The binder covered a stretch of β-strands on an MmcB-related DNA repair protein from Alphaproteobacteria, along with neighbouring loops and helices. This surface mixed exposed hydrophobic side chains with many acidic ones.

Target: MQIEAAAPGQEIGRPEITLRLCRGVRRALTDWGWSSVTEFWLANGRRADIFAIDPAGRVAIVEVKSGLEDFRCDAKWQEYREWCDEFYFAVEPDFPHALIPDDVGLIIADSFAAEIVRPSLEAKLAPARRKSLLLGFAMHAAQRLHRLEDPMIRG

Starting minibinder, 89 residues: MSVEERLLEKLKELREAIKEVEDEELKYALYKVVYGVQAFIFYGQLEEVLKKHDPELYERLKDKIEKKMREAIKRTIEALKKIIEILEQ

Here is the predicted structure of the unmutated complex.
């Protein structure tokens, strides 16, 4: 789904901001050699906004926060830590960074670009979980691609 | 206002101006440069805060901070080279 920029003088809503940040983050991930999918379901019942892998099989999760209230309402973000090697929040460049815990990674982004401005503590992903996540990524991506090529298929 | 805070304000003004650039390739390269400079400032601020207020976390992160900062600098340099290529066409 694509959100067009609002006409001059109109305020941009929160869903548009989220999609814009996601676009910029995914562009940067691609430039950095990562491949990503959106809205990736984990076995713990959480859905990652952006789930990315690199050629070495490293896993990153990026959660996009469109504003302070969005961040404060997410009481369960720590549950992502055991499902990736690197975890980041992605926010607008002017977001108050002090409100985000120092031990979580941080990306600043807009709809055009992104950059890592705080590293993630590295979490050791269990080898069996890594294998399962990489297979899940491949299945998710293949199913998404097939649906784009043939919208009549189920699921 | 600290020098870093003043620089961040000027970077915000630059991001707003870059929105008006029509050449998408040039616009993208310009954004990468601005974001790289902003990252450099943020890493310096992060190191100061961690050393003073959470030195145990600093010790766990210092090598990663160095690595990520070097990567951001490398990307900034690549973006500058791209800008030169575009302008010399």
């Amino acid at each position: 789904m694509q959100i067009e920029a609002a006409a001059p003088g109109q305020e941009i809503g929160r869903p548009e901001i989220t999609l814009r940040l996601c676009r910029g983050v995914r562009r940067a991930l691609t430039d950095w050699g990562w491949s990503s999918v959106t809205e990736f379901w984990l076995a713990n019942g959480r859905r990652a906004d952006i789930f990315a892998i690199d050629p070495a099989g490293r896993v990153a999760i990026v959660e996009v926060k469109s504003g302070l209230e969005d961040f404060r309402c997410d009481a369960k973000w720590q549950e992502y830590r055991e499902w990736c090697d690197e975890f980041y929040f992605a926010v607008e460049p002017d977001f108050p960074h002090a409100l985000i815990p120092d031990d979580v990674g941080l990306i600043i982004a807009d709809s055009f670009a992104a950059e890592i401005v705080r590293p993630s503590l590295e979490a050791k992903l269990a080898p069996a979980r890594r294998k399962s996540l990489l297979l899940g990524f491949a299945m998710h991506a293949a199913q998404r691609l097939h649906r784009l090529e043939d919208p009549m298929i189920r699921g | 206002m600290s020098v870093e805070e003043r620089l961040l304000e000027k970077l915000k003004e630059l991001r707003e101006a870059i929105k008006e650039v029509e050449d998408e390739e040039l616009k993208y390269a310009l954004y990468k440069v601005v974001y790289g400079v902003q990252a450099f400032i943020f890493y310096g601020q992060l190191e100061e805060v961690l050393k003073k207020h959470d030195p145990e976390l600093y010790e766990r992160l210092k090598d990663k901070i160095e690595k990520k900062m070097r990567e951001a600098i490398k990307r900034t340099i690549e973006a500058l080279k791209k800008i030169i290529e575009i302008l010399e066409q």

The binder's second helix lay across the target's strand residues Ile108 and Val117, flanked by helix 1 at target Pro93 and helix 3 along the loop around target Leu121. All structures and outcomes here were computed, and none was measured. Each variant was compared with the parent sequence, the best design up to that point.

## Variant 1

After R60D and R75K in helix 3, predicted affinity was much lower. Asp60 lost the arginine's contact with target Leu121. Lys75 kept the salt bridge to target Glu115 but no longer lay against Trp32, whose ring may suit arginine's flat guanidinium group better. Either change could have been responsible.

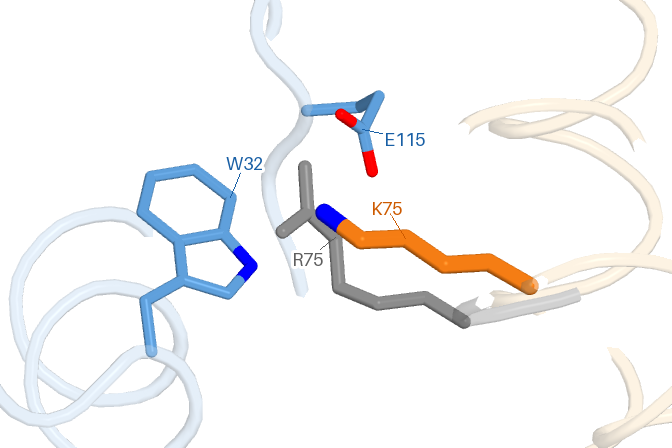
R75K beside target Trp32 and Glu115, with the old side chain gray, the new one orange and target residues blue. These views use one predicted model apiece and draw its polar contacts as dashes; some don't hold up in repeat predictions, and the text doesn't count them.

## Variant 2

With Y28Q and A72H, the modelled complex was far less stable. In helix 2, Tyr28 had hydrogen-bonded to target Asp31 and rested against Phe112 and Ala113; glutamine kept none of this. In helix 3, His72 only grazed target Asp31, where alanine had touched Glu115. The binder also docked differently, so the effects were not merely local.

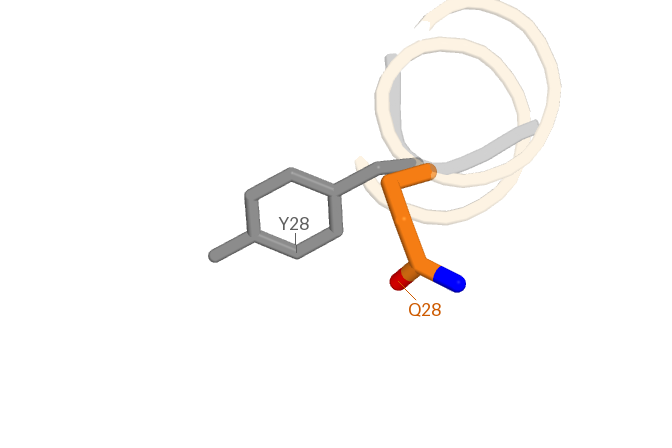
Y28Q, with the parent binder superimposed on the new pose.

## Variant 3

Predicted binding deteriorated after Q38E and L61M. Glu38, in helix 2, lost the hydrogen bond to the backbone of target Pro93, probably because a carboxylate cannot donate one as an amide can. Met61, in helix 3, reached target Asp103 and Pro119 as well as Leu121, but binder Leu57 and Arg60 came off Leu121.

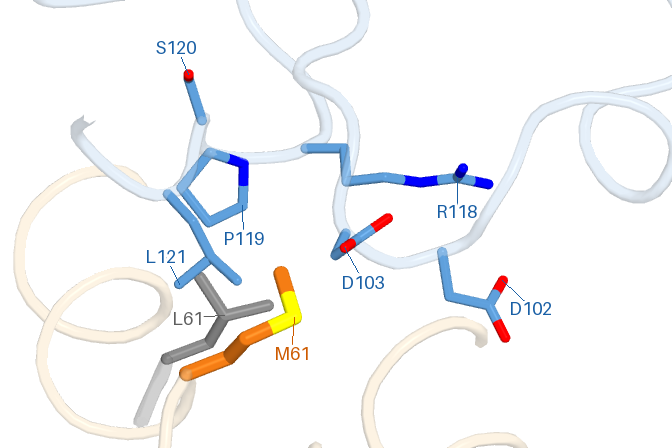
L61M among target Asp103, Pro119 and Leu121.

## Variant 4

After Y43I and R75Y, computed affinity was much lower. Ile43, in helix 2, still touched target Val117 but lacked the tyrosine's hydrogen bond to the Ile116 backbone. Tyr75 hydrogen-bonded to target Asp31, giving up Trp32 and the salt bridge to Glu115. Losing a positive charge there was plausibly costly.

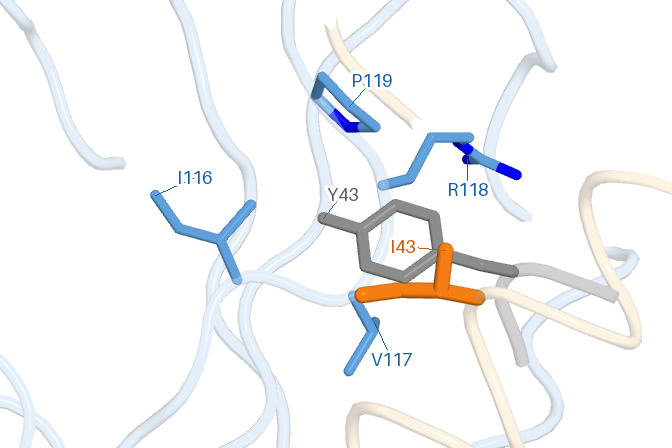
Y43I beside target Ile116 and Val117.

## Variant 5

With L7I and V49R, the complex was predicted to be more stable. Position 7, in helix 1, made no lasting target contact before or after. In helix 2, Val49 had only brushed target Asp102, whereas arginine formed a salt bridge with it, and binder Leu46 now touched it too. The bridge probably outweighed repulsion from nearby target Arg118. Both changes entered the parent sequence.

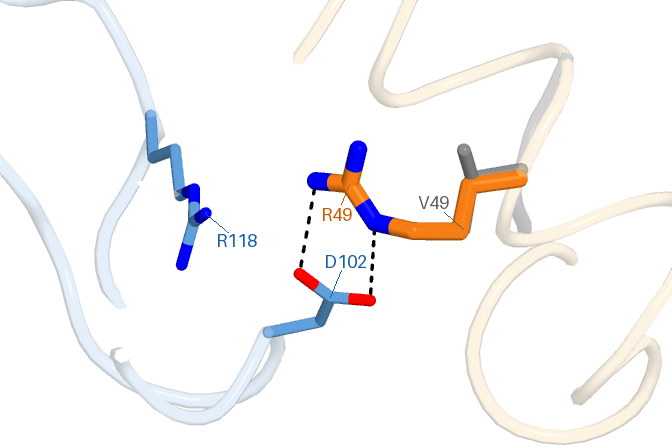
V49R near target Asp102 and Arg118.

## Variant 6

Modelled binding deteriorated sharply after E24I, R60K and R75F. The binder could not be placed reliably, leaving its new contacts unknown. Glu24, in helix 2, had made no persistent contact, while Arg60 had touched target Leu121. Phe75 could not have kept the salt bridge to target Glu115, one possible cause.

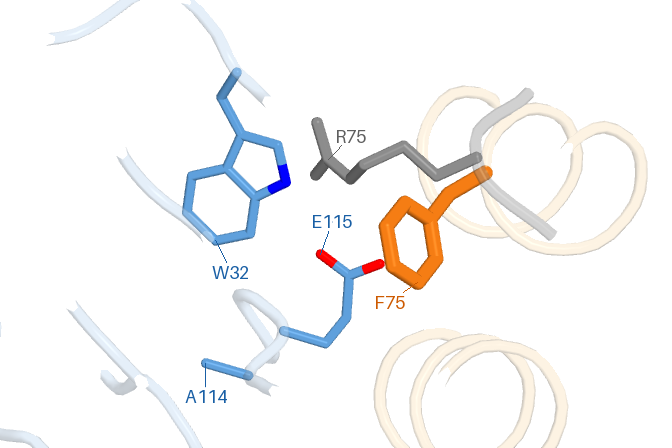
R75F overlaid on the parent's pose, near target Trp32 and Glu115.

## Variant 7

After A29Y, Y43L and I83V, predicted affinity was about the same, and the parent sequence was retained. Positions 29 and 83 stayed clear of the target. Leu43 kept contact with target Val117 and lost the hydrogen bond to Ile116. That bond therefore looked dispensable, making R75Y the likelier problem in variant 4.

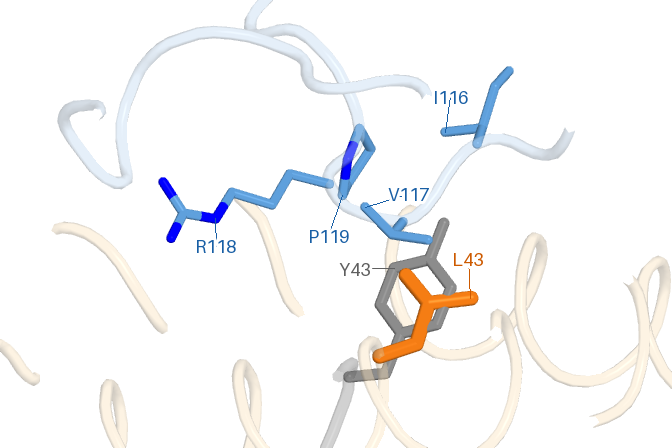
Y43L beside target Ile116, Val117 and Arg118.

## Variant 8

With R15F, K27L and I65M, the complex was expected to be far less stable. In the parent, Arg15 of helix 1 paired with target Asp94, Lys27 of helix 2 lay against target Phe112, and Ile65 of helix 3 met target Pro119. The variant's placement was too uncertain to show which change mattered.

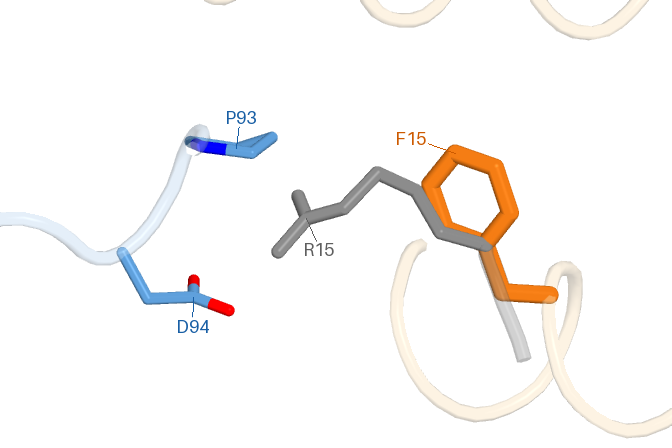
R15F overlaid on the parent's pose, near target Pro93 and Asp94.

## Variant 9

Computed binding weakened after K27E, F42I and R49M, all in helix 2. Glu27 still touched target Phe112, and Ile42 still met target His97 and Val117. Neutral Met49, however, lost the salt bridge to target Asp102, a likely contributor. Binder Arg15 also lost its bridge to target Asp94.

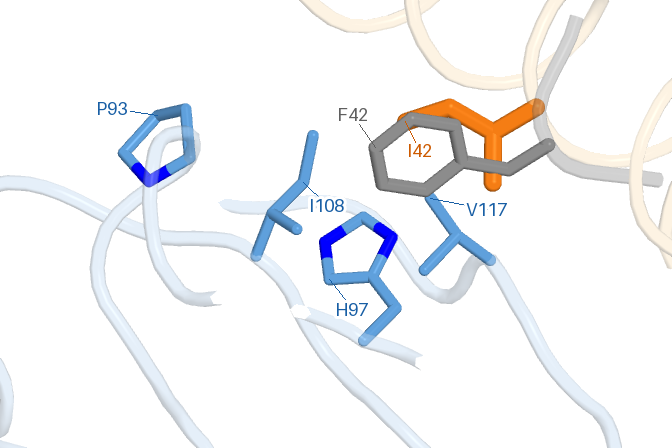
F42I among target His97, Ile108 and Val117.

## Variant 10

After Y31R, A39W and R60V, predicted affinity was much lower, and no dependable docking emerged. Tyr31 had rested on target Phe112, and Arg60 on target Leu121. Ala39, in helix 2, had skimmed the target strand from Glu115 to Val117, where tryptophan may have been too bulky.

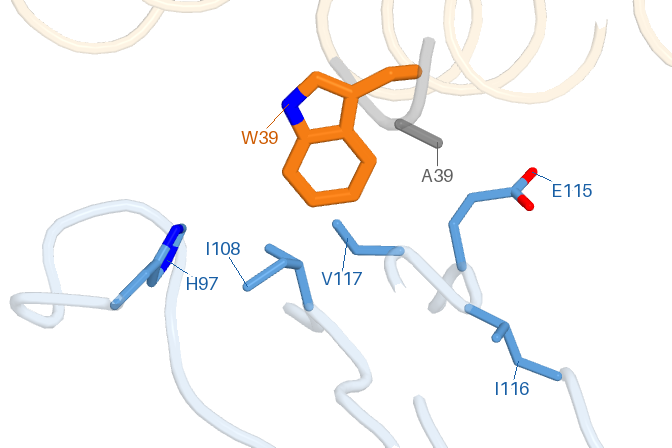
A39W near target Glu115, Ile116 and Val117.

## Variant 11

With Y35T, F42L and Y43L, the modelled complex was more stable. Thr35 gave up the tyrosine's hydrogen bonds to target Asp110 and sat against Ile108, Ala114 and Glu115. Leu42 met target Ile108 as well as His97 and Val117, while Leu43 retained only Val117. Binder Arg15 switched its salt bridge from target Asp94 to Asp110, and binder Lys64 gained a hydrogen bond to the backbone of target Ser120. Smaller side chains may have seated helix 2 better on the strands, though no single change could be credited. All three entered the parent sequence.

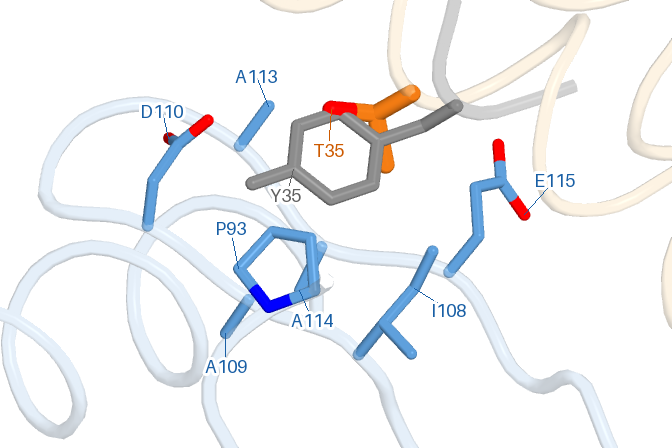
Y35T among target Ile108, Asp110, Ala114 and Glu115.

## Variant 12

Predicted binding deteriorated after the reversions L42F and R49V. Phe42 touched the same target residues as leucine. Val49 lost the salt bridge to target Asp102, and binder Leu46 and Leu50 left that residue too, again suggesting that Arg49 mattered. Binder Gln38 also lost its hydrogen bond to target Pro93.

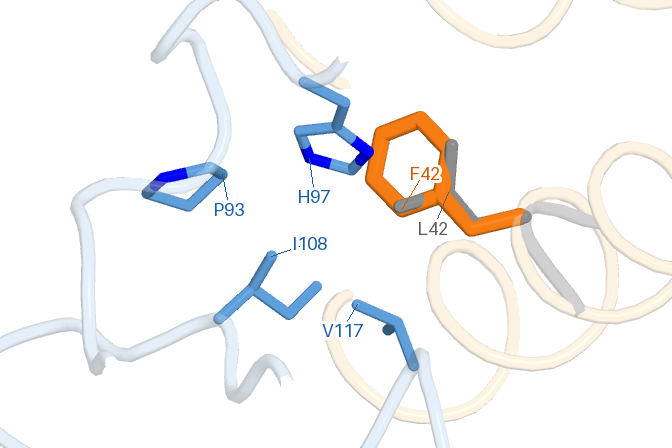
L42F among target His97, Ile108 and Val117.

## Variant 13

After R15Y and L57I, computed affinity was much lower. Tyr15 stayed on target Pro93 but could not form the salt bridge to Asp110. In helix 3, Leu57 had nestled against target Asp102, Asp103 and Leu121, a patch that β-branched isoleucine scarcely reached. Binder Thr35 and Leu42 also lost target Ile108, suggesting wider loosening.

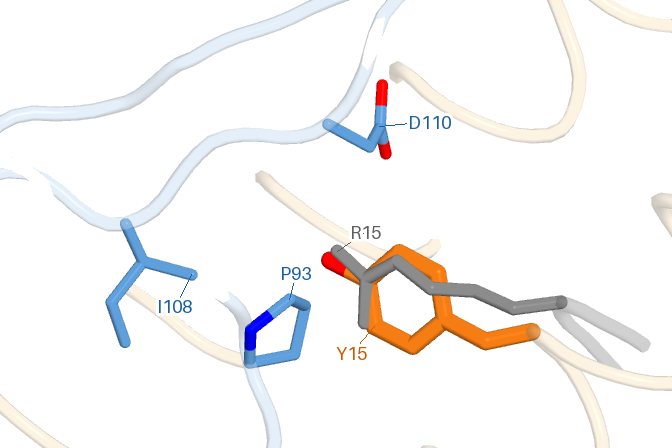
R15Y near target Pro93, Ile108 and Asp110.

## Variant 14

With A39L, L57M and K68R, the complex was predicted to be far less stable. Leu39 reached target Val117 as well as Glu115, Met57 lost target Asp102, and Arg68 stayed on target Ile116. Binder Lys32 lost its salt bridge to target Asp31, and Thr35 left target Ile108. Bulk at position 39 may have displaced helix 2, consistent with variant 10.

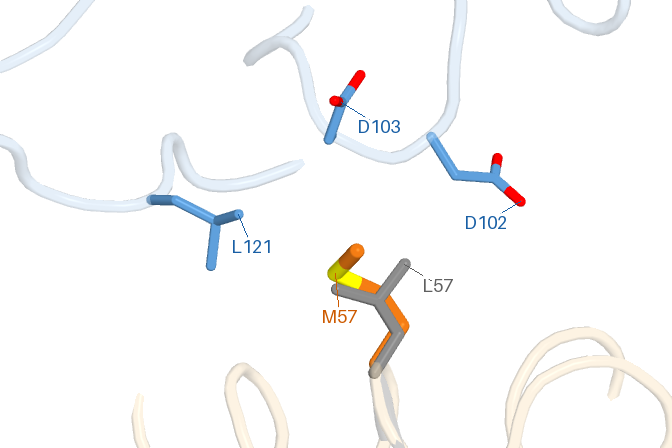
L57M beside target Asp102, Asp103 and Leu121.

## Variant 15

Modelled binding remained comparable after L46D and L61Y, and neither was kept. Asp46 exchanged leucine's packing against target Asp102 and Arg118 for a salt bridge to Arg118. Tyr61 kept target Leu121 and added hydrogen bonds to the backbones of Asp102 and Pro119. The cost of burying polar groups, or binder Lys64 losing its bond to target Ser120, may have offset these gains.

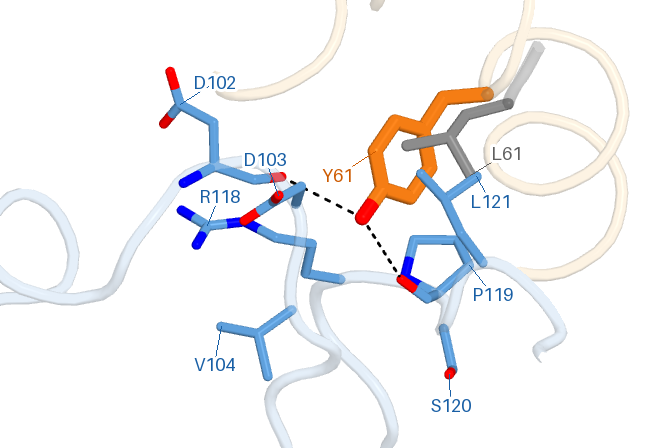
L61Y among target Asp102, Pro119 and Leu121.

## Final design and the target's preferences

Variant 11 was the best design, carrying L7I, Y35T, F42L, Y43L and V49R. It was predicted to bind far better than the start, with a confidently modelled interface.

Final sequence: MSVEERILEKLKELREAIKEVEDEELKYALYKVVTGVQAFILLGQLEERLKKHDPELYERLKDKIEKKMREAIKRTIEALKKIIEILEQ

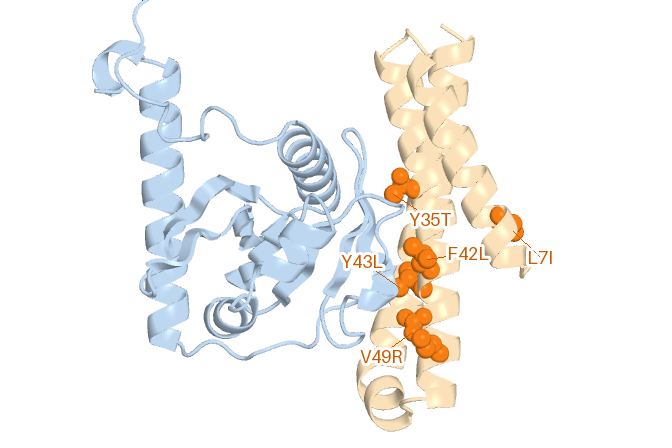
The final complex, with the target pale blue, the binder pale orange and side chains that differ from the start as orange spheres.

The predictions favored modest side chains where helix 2 crossed target Ile108, Glu115 and Val117: Thr35, Ala39, Leu42 and Leu43. Around this centre they favored arginines facing target acids, with Arg15 at Asp110, Arg49 at Asp102, and Arg75 at Glu115 and the nearby Trp32. A hydrogen-bond donor at binder position 38, leucine at 57, tyrosines at 28 and 31 against target Phe112, and Arg60 against target Leu121 also appeared worth keeping.

They argued against replacing those arginines, enlarging Ala39 or making position 38 acidic, and added hydrogen bonds did not by themselves improve predicted binding. Because every variant combined changes, each preference for a single position remained an inference.